Designing a minibinder for a Flavobacteriales transposase domain

How do you cover a surface where oily and charged side chains sit side by side? That is the problem posed by this site on the transposase IS116/IS110/IS902 C-terminal domain-containing protein from Flavobacteriales. Its helices present leucines and isoleucines among arginines, lysines and glutamates, so a binder has to deal with both kinds of chemistry.

The target sequence is: MSSDLRKELKQVLILLIRRIDKFEKKIEQIGRLAYKDTVERIKTIPGIGLKTAIMMSVITDNFTKFDNYKQLTAFVGFSPRLYQSGTSVKGKGHICKMGKPQIRKLLYLCSWSAKRVNKNCIEMYERLKEKGKPERVIKIAIANKLIKQIFSIATNKQIYNENHQNLYFLK

The starting design is an 80-residue minibinder with three helices: PSQKTKNLLLFMIVFLYFAYRALRWAKKVKTPKAIKILIRIIRLLLKMGDKIEKGKITVKEVIDYAKELDKLFKELKKEQ

The predicted pose of the binder on its target:
Amino acid sequence: MSSDLRKELKQVLILLIRRIDKFEKKIEQIGRLAYKDTVERIKTIPGIGLKTAIMMSVITDNFTKFDNYKQLTAFVGFSPRLYQSGTSVKGKGHICKMGKPQIRKLLYLCSWSAKRVNKNCIEMYERLKEKGKPERVIKIAIANKLIKQIFSIATNKQIYNENHQNLYFLK
Amino acid sequence: PSQKTKNLLLFMIVFLYFAYRALRWAKKVKTPKAIKILIRIIRLLLKMGDKIEKGKITVKEVIDYAKELDKLFKELKKEQ
């Protein structure tokens, strides 16, 4: 039984990985063109790569336009409000699973890169570190800040401004 | 872009969200019961992916897939 189950698992994993590769390629090819303007604006944020910019462009467009799409994005944990509200649970590791695996991956990549190159995130990191916050808590806070900036840029047609955190509208 | 193109992109991203979760579990599952649940998750994802690729899926259907997948992941977590 165990051997047969592991063989079946391996077989379906091969198919799943092929589908993942196919969809990742399609998202990059189609999404880069379909959301070109938004992707270019989001990429101005230091530490944000092309793949993240495309995914966030798609999410923000569908979040802001349709109530039924808001339901879908909230369910999978892409909503900024839902994302913020659950993250500070003490004592449990909440910390819980509010960040779904995809969001958690995005948060980690954004916060790691941004704390190295993004002035506002560097300042936030140092401030929270001086307060004694655990590293993981700091990274979540930075990821929340980045997601708010992305939503603002995507919905208000702005670009990143490192000196003031003020967003400028593109004409 | 067309609403059809926007929907396709969103549905593929939702698929990837659950597919990456399934890949992470593939390295953790130990018991036959957990392996059976993970196989069910992956087969459901493959069905969802086929419908997304054919363009024969609605937002309601994607939500229904997401609800069932989330239920199965909760069952899988109980078996850890």
């Amino acid at each position: 039984m165990s051997s047969d189950l592991r063989k079946e698992l391996k077989q379906v994993l091969i198919l799943l990985i092929r589908r993942i590769d196919k969809f990742e390629k399609k998202i990059e090819q189609i999404g880069r063109l379909a959301y070109k303007d938004t992707v270019e604006r989001i990429k101005t944020i230091p530490g944000i790569g092309l793949k993240t910019a495309i995914m966030m462009s798609v999410i923000t467009d569908n979040f802001t336009k349709f109530d039924n799409y808001k339901q879908l994005t909230a369910f999978v944990g892409f909503s900024p409000r839902l994302y913020q509200s659950g993250t500070s649970v003490k004592g449990k590791g909440h910390i819980c699973k509010m960040g779904k695996p995809q969001i958690r991956k995005l948060l980690y990549l954004c916060s790691w890169s941004a704390k190295r190159v993004n002035k506002n995130c560097i300042e936030m990191y140092e401030r929270l570190k001086e307060k004694g916050k655990p590293e993981r808590v700091i990274k979540i806070a930075i990821a929340n800040k980045l997601i708010k900036q992305i939503f603002s840029i995507a919905t208000n047609k702005q670009i990143y401004n490192e000196n003031h955190q003020n967003l400028y509208f593109l004409k | 872009p067309s609403q059809k193109t926007k929907n396709l992109l969103l549905f593929m991203i939702v698929f990837l969200y659950f597919a990456y979760r399934a890949l992470r579990w593939a390295k953790k599952v130990k018991t036959p019961k957990a392996i059976k649940i993970l196989i069910r998750i992956i087969r459901l994802l493959l069905k969802m992916g086929d419908k997304i690729e054919k363009g024969k899926i609605t937002v309601k259907e994607v939500i229904d897939y997401a609800k069932e997948l989330d239920k199965l992941f909760k069952e899988l977590k109980k078996e850890q």

All structures and binding outcomes here come from computation, with no experimental measurements behind them. Each step makes one substitution in the binder and compares it with the baseline, the best design up to that point.

What happens with histidine in place of Phe15, in the binder's first helix?

Result: The substitution is predicted to be helpful, and it enters the baseline. Phenylalanine lies against the target's Arg19 and Phe23, while histidine keeps only Phe23. Elsewhere, the backbone of binder Ile13 gains a hydrogen bond to target Gln102, and binder Asn7 loses its contact with target Tyr69. A smaller, more polar ring may suit this partly charged spot, though the benefit could also come from the wider rearrangement.

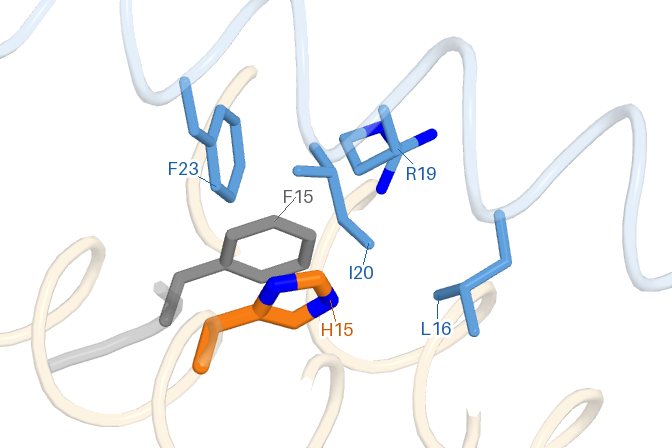
Histidine (orange) in place of Phe15 (gray), with target Leu16, Arg19, Ile20 and Phe23 in blue. Only one of the repeated predictions is pictured each time, with dashes for its possible hydrogen bonds; the text counts only contacts that most of the models share.

Does arginine in place of Lys30, in the loop after the first helix, make a difference?

Result: It is predicted to be harmless but no improvement, so lysine stays. Both side chains are long and positive, and both only graze the target's Arg6, which leaves the local chemistry much as it was.

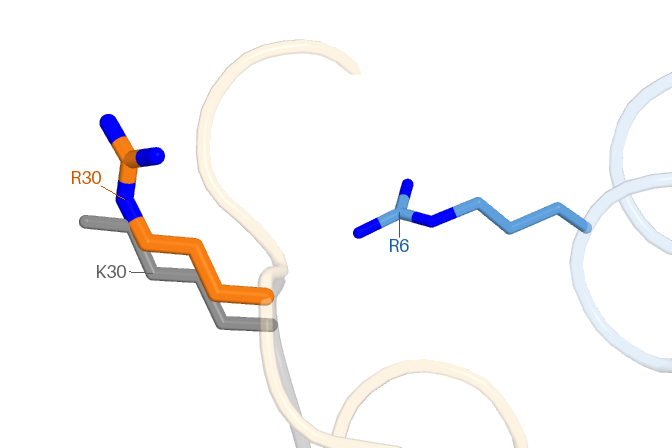
Arginine in place of Lys30, shown with target Arg6.

How does the binder fare with histidine in place of Val59, in its third helix?

Result: Affinity is expected to stay about level, and the baseline is unchanged. Histidine meets the target's Lys92 and Ile95, just as valine does. Farther away, binder Glu53 trades a salt bridge with target Arg19 for one with target Lys26, with no evident net benefit.

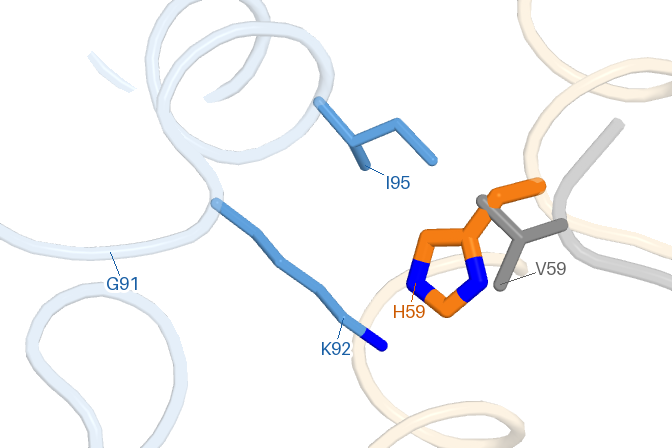
Histidine in place of Val59, with target Gly91, Lys92 and Ile95.

What about valine in place of Ile39, in the second helix?

Result: This step is predicted to be tolerated, without a gain, and is not kept. Valine is one carbon smaller but still reaches the target's Glu8 and Leu9, suggesting that isoleucine's extra carbon contributes little here.

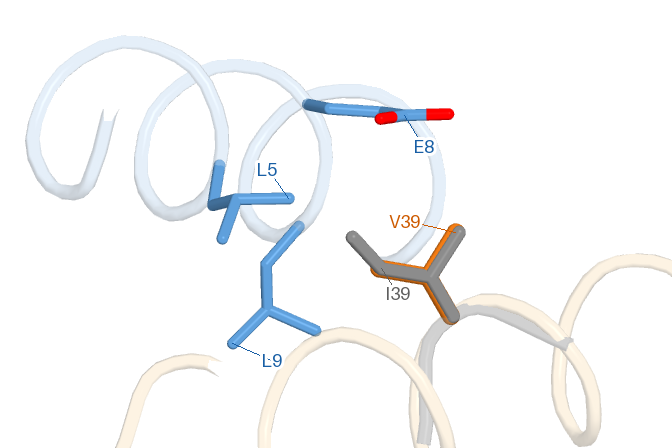
Valine in place of Ile39, with target Leu5, Glu8 and Leu9.

What does a charge reversal do, with glutamate in place of Lys36 in the second helix?

Result: The predicted effect is neutral, and lysine remains. Either residue rests against the target's Leu5. Because leucine is uncharged, this contact probably depends on the hydrocarbon portion that lysine and glutamate share, whatever the charge at the tip.

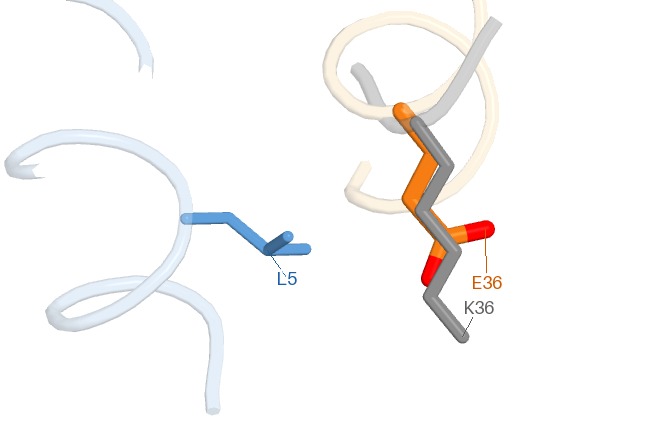
Glutamate in place of Lys36, beside target Leu5.

Back in the loop, what follows from aspartate in place of Lys30?

Result: It is expected neither to enhance nor to reduce affinity appreciably, so the baseline stands. A negative side chain could in principle pair with the target's Arg6, but aspartate makes only the same glancing contact as lysine. Nearby opposite charges do not guarantee a salt bridge.

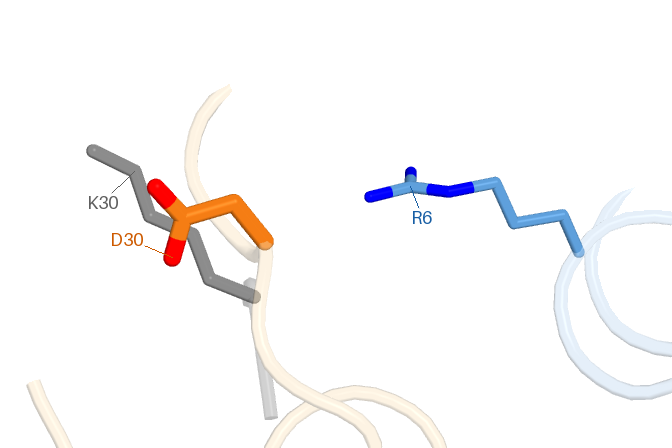
Aspartate in place of Lys30, shown with target Arg6.

How does the interface respond to arginine in place of Leu16, in the binder's first helix?

Result: This substitution is expected to enhance affinity, and it joins His15 in the baseline. Leucine sits against the target's Ile20, Phe23, Glu24 and Ile27. Arginine gives up the hydrophobic partners, forming a salt bridge with target Glu24 and a hydrogen bond to target Gln102. Among other shifts, binder Leu10 picks up target Val58 and binder Tyr17 picks up target Met98. The likely lesson is that a long, positive side chain satisfies polar groups that leucine cannot, and that this outweighs the lost nonpolar contact.

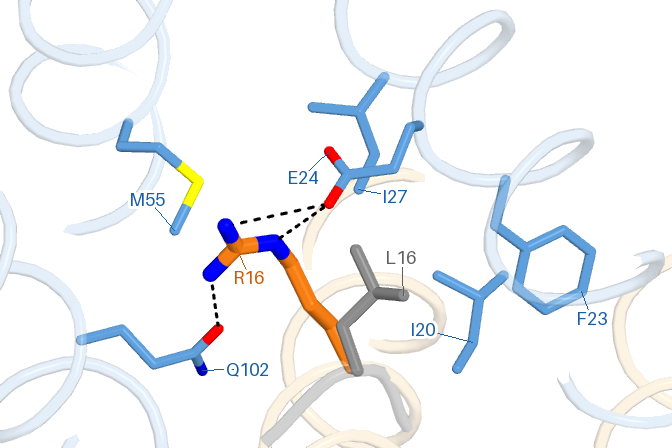
Arginine in place of binder Leu16, with target Ile20, Phe23, Glu24, Ile27, Met55 and Gln102.

What comes of phenylalanine in place of Leu46, in the second helix?

Result: The larger side chain is predicted to be tolerated, but it offers no advantage and is left out. It keeps the contact with target Leu15, while the backbone hydrogen bond from this position to target Arg19 disappears. Contacts elsewhere are both gained and lost, and may roughly cancel.

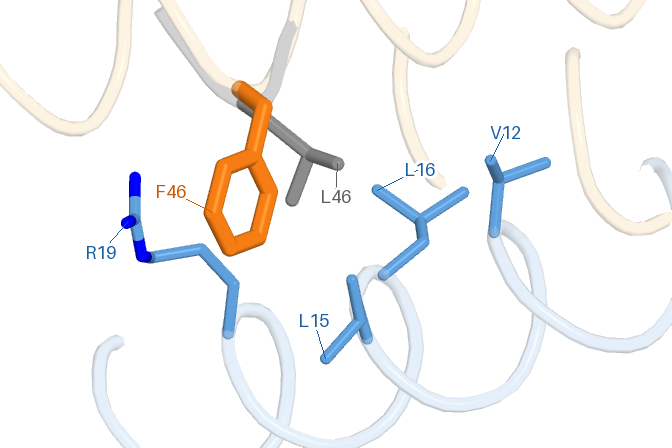
Phenylalanine in place of Leu46, with target Val12, Leu15, Leu16 and Arg19.

Does histidine in place of Ile39 change the picture on the second helix?

Result: Predicted binding hardly moves, so isoleucine stays. The ring retains the target's Glu8 and Leu9 and also reaches its Val12. Meanwhile, binder Arg43 loses its salt bridge to target Glu8, which may offset the added contact.

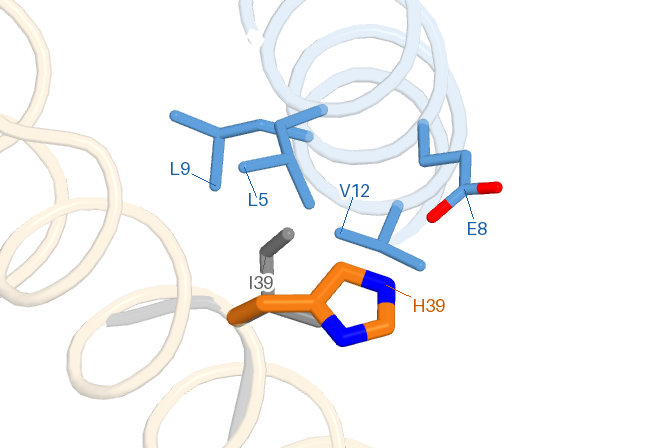
Histidine in place of Ile39, with target Leu5, Glu8, Leu9 and Val12.

One helical turn along, what does lysine in place of Arg43 do?

Result: The exchange is predicted to be harmless, though not helpful, and is not adopted. Lysine preserves both the salt bridge to target Glu8 and the contact with target Val12. A positive charge on a long, flexible stem appears sufficient for that role.

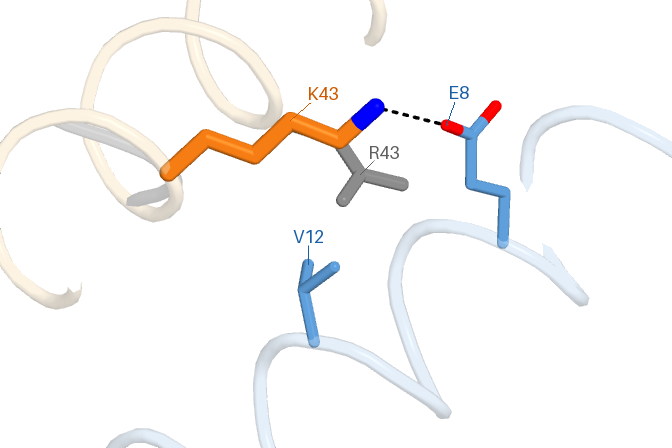
Lysine in place of Arg43, with target Glu8 and Val12.

What happens with a much bulkier residue, tryptophan in place of Ile39?

Result: No real change in affinity is expected, and the baseline holds. Like histidine, tryptophan adds target Val12 to the contacts with target Glu8 and Leu9, and again the salt bridge from binder Arg43 is lost. The position seems to have room for a large ring without rewarding it.

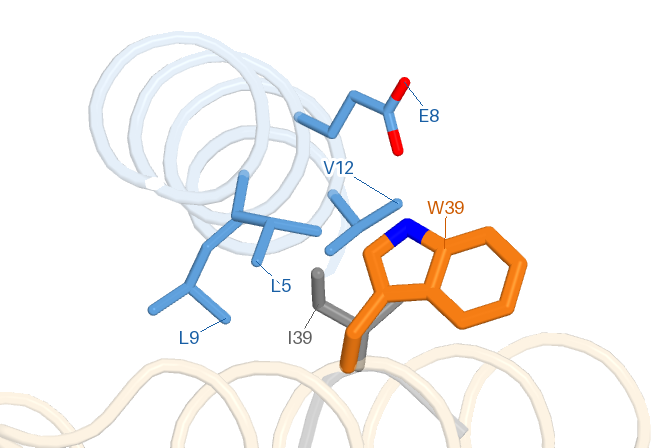
Tryptophan in place of Ile39, with target Leu5, Glu8, Leu9 and Val12.

How about valine in place of Ile52, near the end of the second helix?

Result: This trim is predicted to be neutral and is not carried forward. Both branched, nonpolar residues touch the target's Phe23, so the smaller one seems able to do the same job. Binder Leu10 loses contact with target Lys92 at no apparent cost.

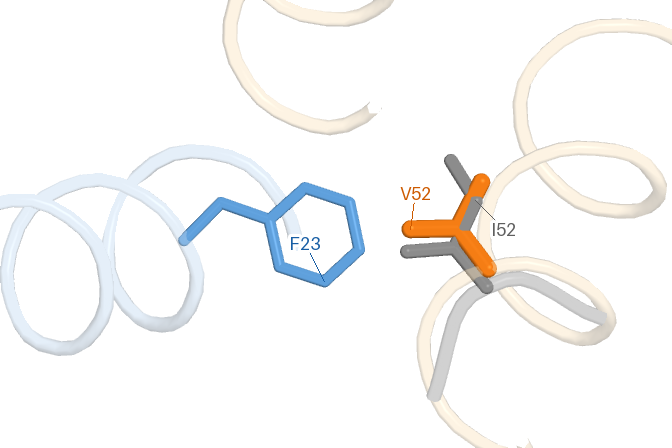
Valine in place of Ile52, beside target Phe23.

Does glutamate in place of Asp70, in the third helix, matter?

Result: Expected affinity is about the same, so aspartate is retained. Aspartate only brushes the target's Met98, and the longer glutamate finds no consistent partner. A few contacts shift elsewhere, but this position looks peripheral to the interface.

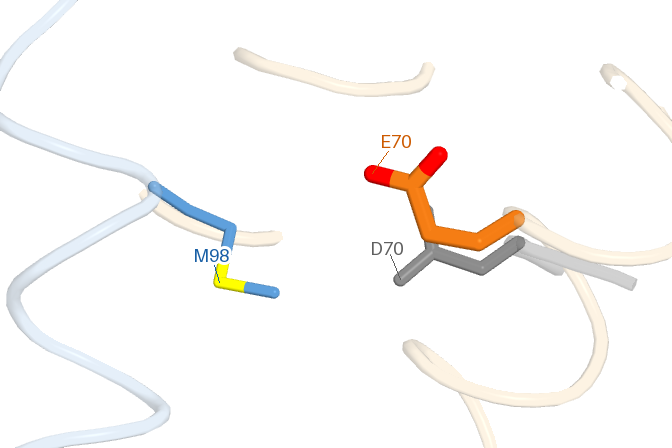
Glutamate in place of Asp70, shown with target Met98.

What is the effect of asparagine in place of Leu10, in the first helix?

Result: It is predicted to be tolerated, with no gain, and leucine stays in the baseline. Leucine nestles against the target's Val58, Ile59 and Lys92, whereas polar asparagine merely skims target Val58, Ile59 and Ile95. Losing hydrophobic packing would ordinarily carry a cost, and the contacts do not explain why none appears.

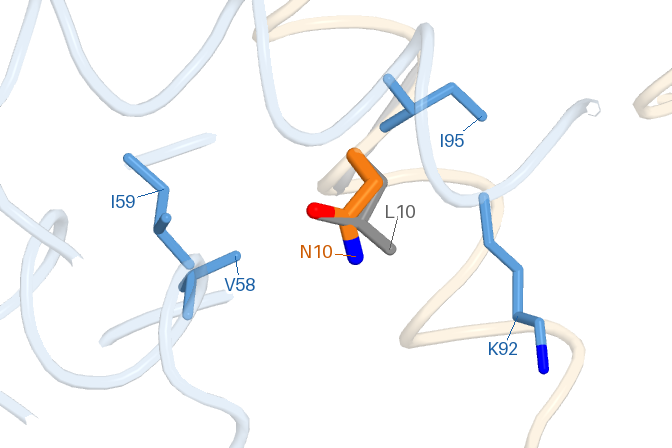
Asparagine in place of Leu10, with target Val58, Ile59, Lys92 and Ile95.

What does removing a charge do, with glutamine in place of Asp50 in the second helix?

Result: The substitution is predicted to be harmless overall, but it does not displace the baseline. Aspartate's salt bridge to target Arg19 gives way to a faint contact, and the backbones of binder Leu46 and Gly49 lose their hydrogen bonds to that arginine. Binder His15 gains contact with it, though whether that accounts for the level outcome is unclear.

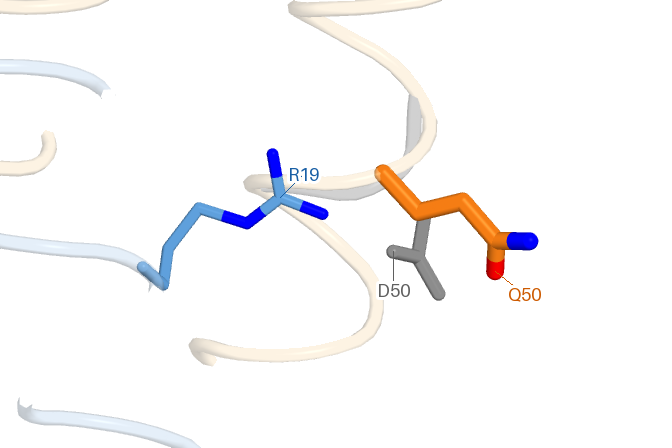
Glutamine in place of Asp50, shown with target Arg19.

The best design overall carries histidine in place of Phe15 and arginine in place of Leu16, and its predicted binding is far better than that of the starting design. Its interface is modelled with confidence, and its sequence is: PSQKTKNLLLFMIVHRYFAYRALRWAKKVKTPKAIKILIRIIRLLLKMGDKIEKGKITVKEVIDYAKELDKLFKELKKEQ

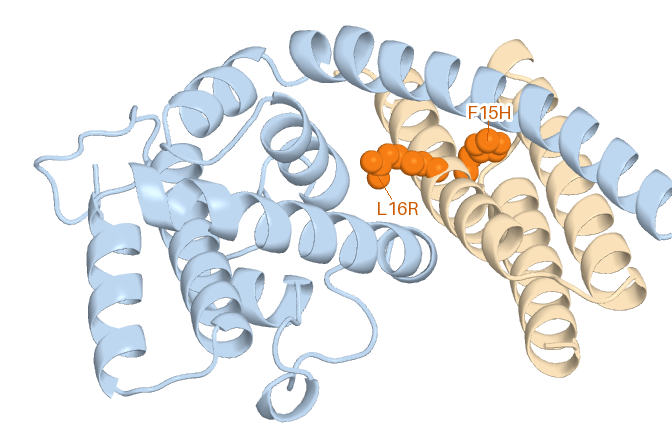
The final complex, with the target in pale blue, the binder in pale orange and the substituted His15 and Arg16 side chains as orange spheres.

So what does this target want from a binder? The predictions favor a broad hydrophobic contact with well-placed polar partners. On the binder's first helix, Leu9, Met12 and Ile13 cover the target surface formed by Phe23, Ile27, Met55 and Val58, while binder Val14, Tyr17 and Phe18 meet target Met98. On the second helix, Ile35, Ile39, Ile42 and Leu46 follow the target's nonpolar stripe from Leu5 to Leu16. Salt bridges join binder Lys6 to target Asp61, binder Arg43 to target Glu8, and binder Asp50 and Glu53 to target Arg19. Many of these positions go untested, and the neutral outcomes at binder positions 10 and 50 show that a modelled contact need not be essential.

The clearest preferences lie in the middle of the binder's first helix. There the predictions favor histidine's small polar ring at position 15, beside target Phe23, and arginine's long, positive side chain at position 16, within reach of target Glu24 and Gln102. No substitution tried is predicted to be damaging, so the main thing to avoid is the original hydrophobic pair at those positions. The predictions also give no reason to add bulk at binder positions 39 or 46, or to reverse the charge at 30 or 36.